Side-chain swaps in a minibinder against GrdX

The target is the GrdX protein from Oceanospirillales.

Target sequence: MNRNILIITNNPMVEAKLAAYNQQFCDNYEQVLLTVRDKIHGGAKLVTHPLSGSVKPGETPYRSVAIDDIEDDLDMQSLSMIESAIDRLYTMTRHGCRQYSQTVMDDFQLIDYNLLLTGLESVMSSKSCKA

Starting minibinder: QSEEEIREIRAEQLIEILVQMLRNQGYSESEIYEKAEAFAAAIEYGWENGVDTAKEFFKLMKEFIEAQ

A model of the two together, with the target as the first chain:
């Protein structure tokens, strides 16, 4: 229970539905990842994976990442993961990004939101058994 | 073509969410593979019956998981 969860997201659905969490809202996908990287350099640690699931050139315009917003020593695993995610983003978007209808954009918001929830549930889940 | 590609992208992402949910519940990788294949078939059935949004497929996913 020593987690200080901060959600860094550009997804309006996450902003609205997870208002109980501290959040930092970003303008776009790139700014989400760069903000996470800055936090990691300040001693924060990843709680959810910045690349989990959307490893394909799938081009979702939305990304949400939860971190433990602490000021500990630099976590090299978190740094490695976020640097890999940033490199992948630039590789996948070198030639531009796809344009989607609003219906498809809404779908990607919902998908990103649920991916975030599965990651949060993994960390906060049922490790305890009743004594 | 383009619409079909978008369907496939969304289907892959929905299946990935299912896989993560099942993994969180402690299913083995072989069990997860079999259930993911079954859910992929459910997505195709949904397309044939006018289901075409992530919202609708999440409803199907919840029902699918509850039946497991």
């Amino acid at each position: 229970m020593n987690r200080n969860i901060l959600i860094i997201t550009n997804n309006p659905m996450v902003e609205a539905k997870l208002a109980a969490y501290n959040q930092q809202f970003c303008d776009n996908y790139e700014q989400v990842l760069l903000t996470v990287r800055d936090k990691i350099h300040g001693g924060a640690k990843l709680v959810t994976h910045p690349l989990s699931g959307s490893v394909k050139p799938g081009e979702t315009p939305y990304r949400s990442v939860a971190i433990d917003d602490i000021e500990d020593d630099l976590d090299m695993q978190s740094l490695s993961m976020i640097e890999s995610a940033i490199d992948r983003l630039y590789t996948m978007t070198r030639h531009g990004c796809r344009q989607y209808s609003q219906t498809v954009m809404d779908d990607f918001q919902l998908i990103d939101y649920n991916l975030l929830l599965t990651g949060l549930e993994s960390v906060m889940s049922s490790k305890s058994c009743k004594a | 073509q383009s619409e079909e590609e978008i369907r496939e992208i969304r289907a892959e992402q929905l299946i990935e969410i299912l896989v993560q949910m099942l993994r969180n519940q402690g299913y083995s990788e072989s069990e997860i593979y079999e259930k993911a294949e079954a859910f992929a078939a459910a997505i195709e059935y949904g397309w044939e019956n006018g289901v075409d949004t992530a919202k609708e497929f999440f409803k199907l996913m919840k029902e699918f998981i509850e039946a497991q």

Every structure here is predicted, and every binding outcome comes from scoring the modelled interface, not from measurement.

The first step puts valine in place of Ile9, tyrosine in place of Arg10 and glutamine in place of Phe58 in the starting binder. The variant is predicted to bind far more weakly. Originally, Ile9 rests on the target's Phe108, Arg10 forms a salt bridge with its Asp107, and Phe58 covers its Leu110, Ile111 and Asn114. After the swaps the binder cannot be placed reliably, and no single swap can be blamed. The starting design remains the template, the best design so far, on which each step is made.

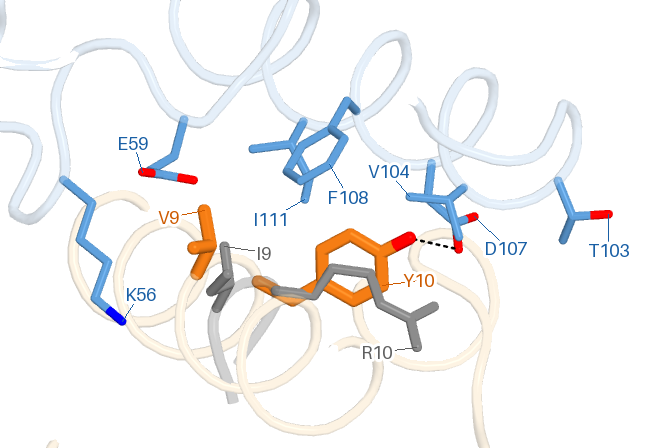
Tyrosine in place of Arg10 and valine in place of Ile9, with old side chains gray, new ones orange and target residues, including Asp107 and Phe108, blue. These views use one predicted model apiece and draw its polar contacts as dashes; the discussion ignores those that don't recur across predictions.

Next come glutamine in place of Glu12, aspartate in place of Asn24 and histidine in place of Phe58. This set falls far behind in the prediction, with no dependable binding position. Glu12 has no steady partner in the template, but Asn24 hydrogen-bonds to the backbone of the target's Thr118. Aspartate lacks asparagine's hydrogen-bond donor and histidine is more polar than phenylalanine, so either could contribute.

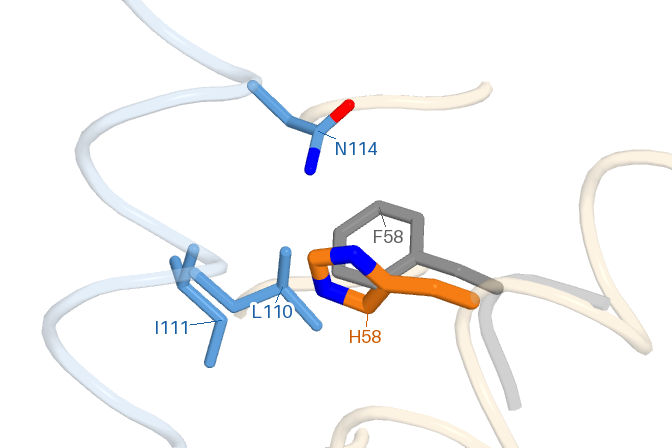
Histidine in place of Phe58, laid onto the template's pose beside the target's Leu110, Ile111 and Asn114.

Leucine in place of Ile9, tried alone, is inferior by the score. Leucine keeps the contact with the target's Phe108 and also reaches its Glu59 and Thr60. The contacts do not explain the decline, but they show that touching more residues need not improve a design.

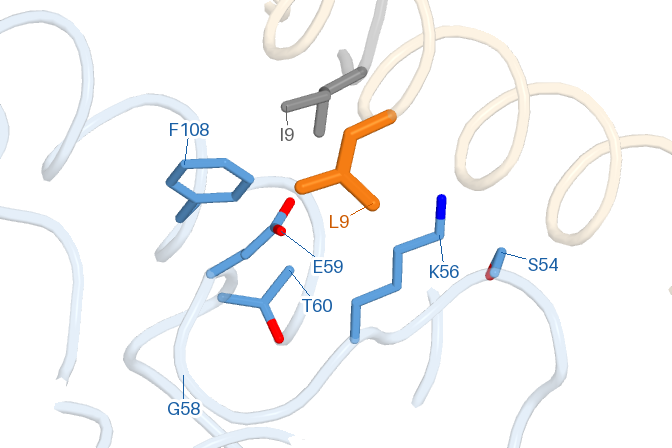
Leucine in place of Ile9, near the target's Glu59, Thr60 and Phe108.

With glutamate in place of Ile9, serine in place of Asn24 and methionine in place of Lys55, predicted affinity decreases sharply. Lys55 only grazes the target in the template, which makes the other swaps likelier causes. Glutamate would bring a charge against the target's Phe108, and serine may be too short to reach the backbone of its Thr118. The new complex is too uncertain to check either idea.

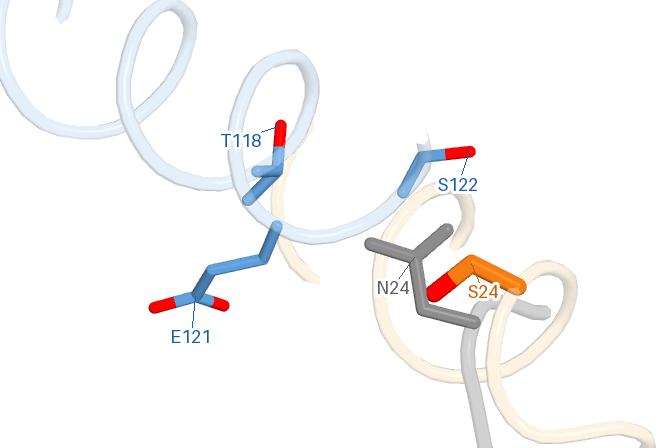
Serine in place of Asn24, laid onto the template's pose near the target's Thr118, Glu121 and Ser122.

Another step combines aspartate in place of Glu5, leucine in place of Ala54 and leucine in place of Phe58. It is predicted to be very harmful and yields no trustworthy arrangement. In the template, Glu5 pairs with the target's Arg98, while Ala54, on the binder's third helix, sits close enough for its backbone to hydrogen-bond to the target's Asp107. A shorter acid could strain the first link and a bulkier side chain could crowd the second, though neither effect is separated from the swap at 58.

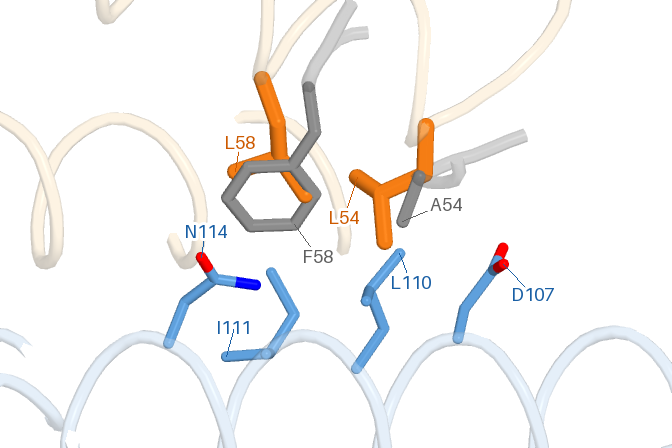
Leucines in place of Ala54 and Phe58, with the target's Asp107, Leu110, Ile111 and Asn114.

Glutamine in place of Arg10 and alanine in place of Ile17 together prove far inferior by the score. Glutamine has no charge to pair with the target's Asp107, and alanine removes most of a side chain that lies across the target's Ile111, Asn114 and Leu115. Either loss may be why the model finds no convincing fit.

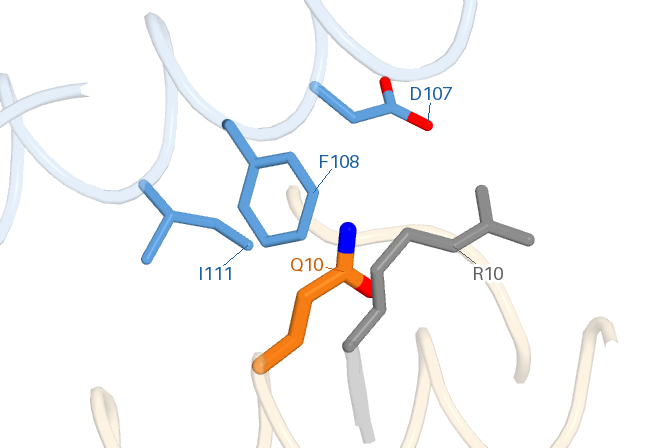
Glutamine in place of Arg10, beside the target's Asp107, Phe108 and Ile111.

Histidine in place of Phe58 now appears alone, and the variant is predicted to bind much more weakly. This one swap is enough to leave the binder's placement in doubt. The target's Leu110 and Ile111 offer a hydrocarbon surface, which probably suits a polar ring poorly.

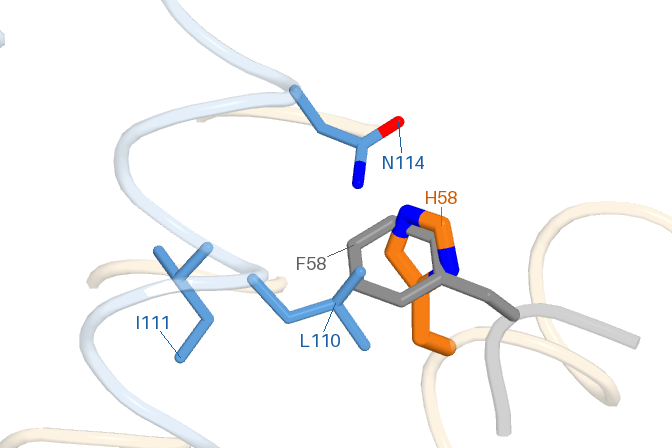
Histidine in place of Phe58, facing the target's Leu110, Ile111 and Asn114.

Valine in place of Ile15 with alanine in place of Glu48 is predicted to be harmless, scoring about level with the template. Neither position touches the target steadily before or after, which fits the result. The swaps are not kept.

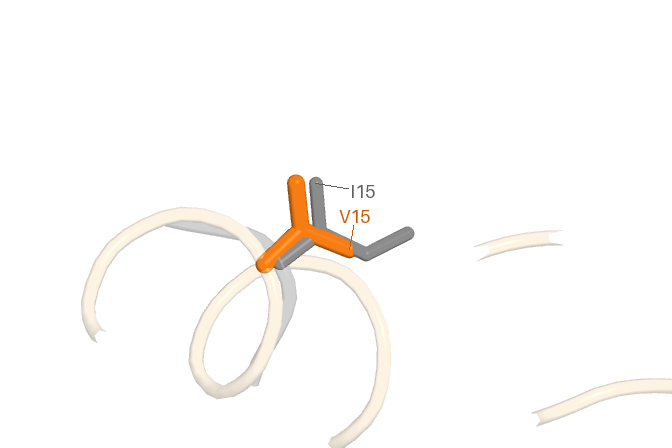
Valine in place of Ile15, with no target residue close enough to draw.

The following step brings glutamine in place of Glu8, leucine in place of Ile9 and methionine in place of Gln13. Predicted affinity hardly changes, and the template stays. Position 8 has no steady partner either way, and Leu9 again reaches the target's Glu59 and Thr60. Met13 keeps glutamine's contacts with the target's Phe108 and Ile111 and adds its Thr60. Since Leu9 alone is a setback, something here seems to compensate, plausibly the methionine.

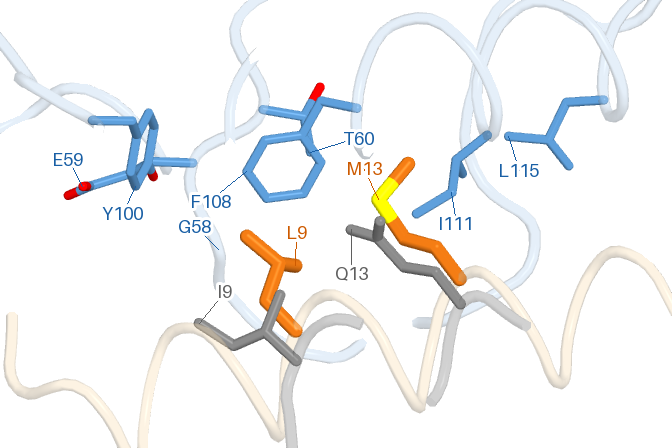
Methionine in place of Gln13 and leucine in place of Ile9, near the target's Glu59, Thr60, Phe108 and Ile111.

A variant with proline in place of Ile9, leucine in place of Glu16 and tyrosine in place of Phe58 comes out far behind in the prediction, without a reliable complex. Proline tends to disrupt a helix, leucine cannot hydrogen-bond through its side chain to the target's Ser52 to Ser54 loop, which Glu16 brushes, and tyrosine adds a hydroxyl near the target's Leu110 and Ile111. Any of these could matter.

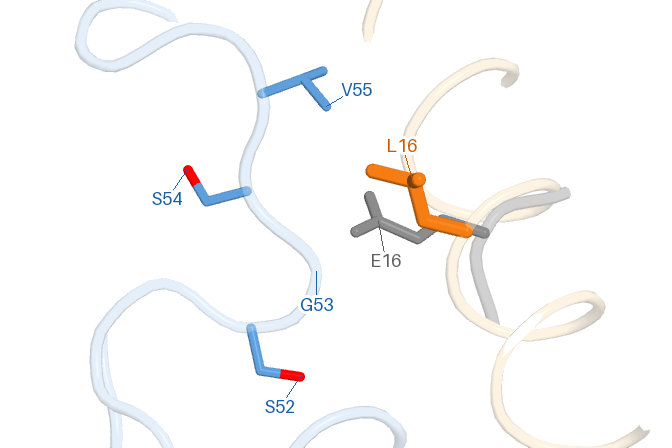
Leucine in place of Glu16, beside the target's Ser52, Gly53, Ser54 and Val55.

Histidine in place of Asn24 is predicted to be very harmful on its own. Asparagine bonds to the backbone of the target's Thr118 and nestles against its Ser122, whereas the histidine variant has no clear placement. The larger ring probably cannot reproduce that geometry.

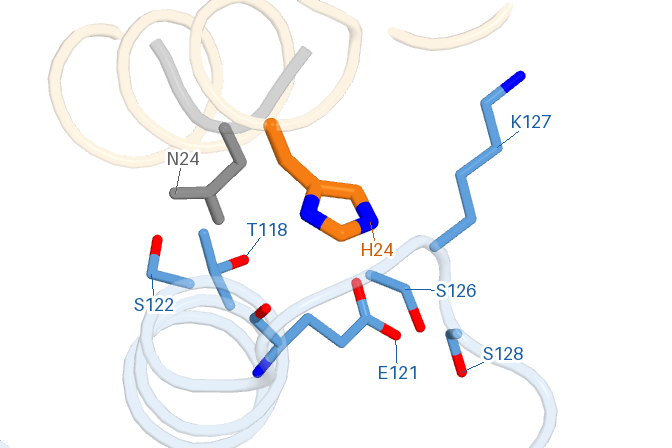
Histidine in place of Asn24, near the target's Thr118, Glu121 and Ser122.

Pairing leucine in place of Ile9 with serine in place of Ala54 makes predicted affinity decrease steeply, and the new contacts cannot be trusted. Leu9 alone costs less, so serine appears to add to the damage. Even a small hydroxyl may be unwelcome where alanine fits against the target's Asp107 and Ile111.

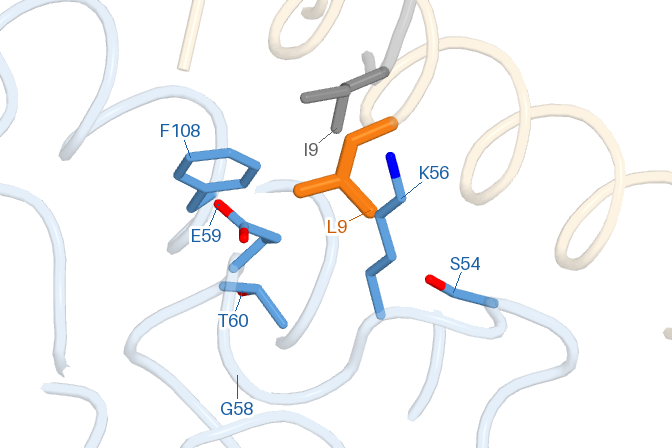
Leucine in place of Ile9, with the target's Lys56, Glu59, Thr60 and Phe108.

With lysine in place of Met21, the binder is predicted to bind more tightly. Both side chains lean on the target's Thr118, and elsewhere Gln13 loses touch with the target's Phe108, so the contacts offer no clear explanation. The positive charge may suit the target's nearby Glu121, although no salt bridge is seen. The Lys21 design becomes the template.

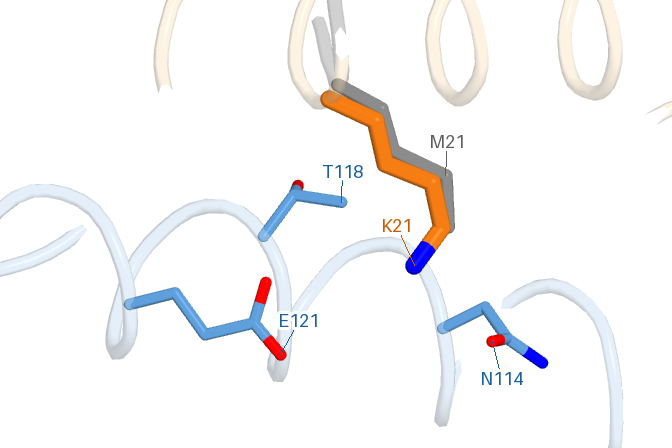
Lysine in place of Met21, near the target's Asn114, Thr118 and Glu121.

On that template, methionine in place of Gln13 and leucine in place of Phe58 come out ahead in the prediction. Where Gln13 touches only the target's Ile111, the flexible, nonpolar methionine also reaches its Thr60 and Phe108. Leu58 gives up the target's Ile111 but holds its Leu110 and Asn114, and the binder's Glu16 settles against the target's Ser52. Better filling around position 13 is a plausible cause, though the swaps are not tested separately. Evidently position 58 can do without a ring in this setting. Both swaps are carried forward.

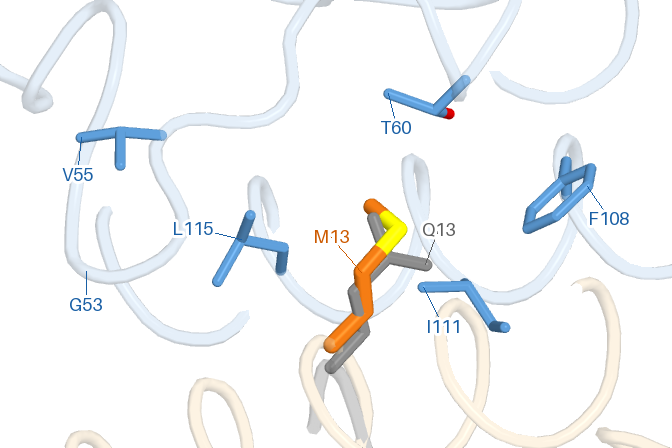
Methionine in place of Gln13, among the target's Thr60, Phe108, Ile111 and Leu115.

Then come valine in place of Ile6, leucine in place of Ile9 and asparagine in place of Gln20. Predicted affinity increases. Val6 stays on the target's Tyr100 but leaves its Val104. Leu9 adds the target's Lys56 and Thr60 to the Glu59 and Phe108 that isoleucine touches in this template. Asn20 keeps glutamine's contact with the target's Thr118 and forms a hydrogen bond to it, while Glu16 gains one to the target's Ser54. Given its earlier showing alone, Leu9 may depend on its new neighbours or simply be outweighed by these bonds. All three swaps join the template.

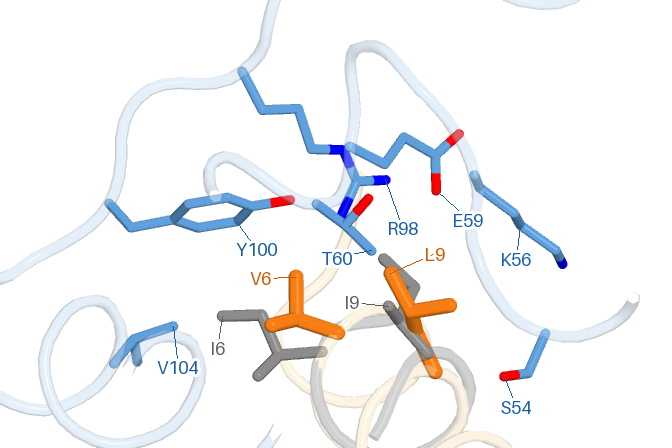
Leucine in place of Ile9 and valine in place of Ile6, with the target's Lys56, Glu59, Thr60, Tyr100 and Val104.

Threonine in place of Gln1 with valine in place of Met13 is inferior by the score. Thr1 loses glutamine's contact with the target's Arg98. Met13 spans the target's Ser54, Thr60, Phe108 and Ile111, of which valine reaches only Ile111. Val6 gains the target's Val104, but Arg10 slips off its Phe108 and Ala54 off its Ile111. Valine is probably too short here, although the swap at position 1 may share the blame. Neither is kept.

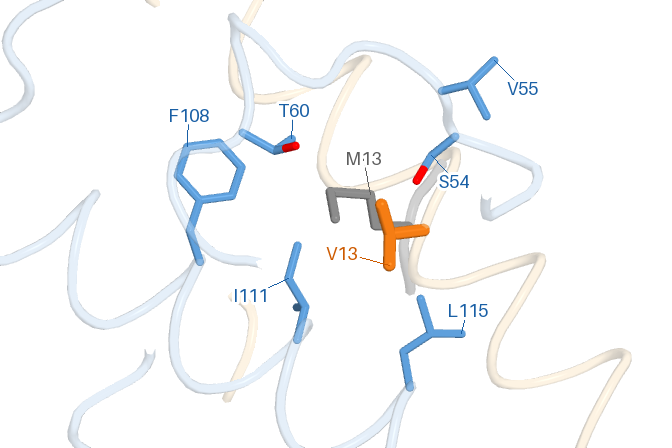
Valine in place of Met13, near the target's Ser54, Thr60, Phe108 and Ile111.

Lysine in place of Arg10 leaves predicted affinity about the same. Lysine preserves the salt bridge to the target's Asp107 and the contacts with its Phe108 and Ile111, suggesting that either long, positive side chain serves. Elsewhere Val6 gains the target's Val104, while Glu12 loses a salt bridge to its Lys56 and Glu16 lies less closely on its Ser54. The template keeps arginine.

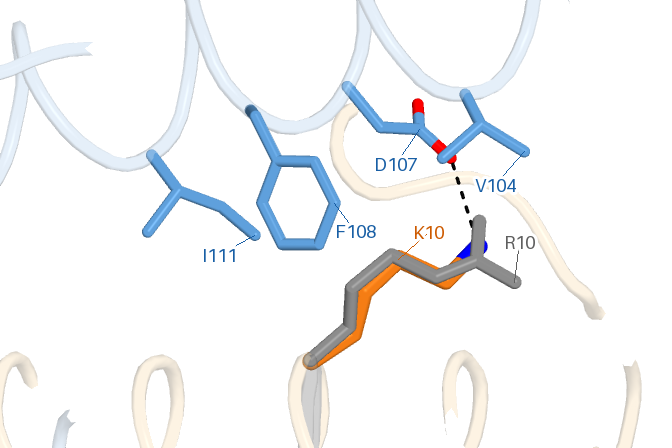
Lysine in place of Arg10, beside the target's Val104, Asp107, Phe108 and Ile111.

The best design overall carries Val6, Leu9, Met13, Asn20, Lys21 and Leu58. It is predicted to bind far more tightly than the start, and its interface is modelled with confidence.

Final sequence: QSEEEVRELRAEMLIEILVNKLRNQGYSESEIYEKAEAFAAAIEYGWENGVDTAKEFLKLMKEFIEAQ

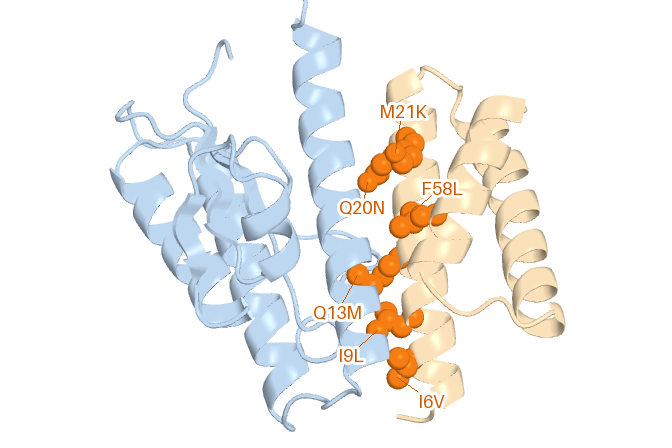
The whole final complex, with the target pale blue, the binder pale orange and the side chains that differ from the start as orange spheres.

For GrdX, the predictions favor a binder whose first and third helices lay nonpolar side chains over the target's Phe108, Leu110, Ile111 and Leu115. That means a long, flexible residue such as methionine at binder position 13, isoleucine at 17, a small alanine at 54, and leucine or phenylalanine at 58. Aliphatic residues at 6 and 9 extend this surface, with leucine at 9 faring well only alongside other swaps.

Around that core, the favored binder has arginine or lysine at 10 for the target's Asp107, asparagines at 20 and 24 to hydrogen-bond with its Thr118, and lysine at 21. Glutamates at 5, 12 and 16 meet the target's Arg98, Lys56 and loop serines respectively, though none is tested alone. The clearest things to avoid are histidine at 24 or 58. On the less certain evidence of combined swaps, the predictions also disfavor a larger or polar residue at 54, short side chains at 13 or 17, loss of the positive charge at 10, and proline or glutamate at 9.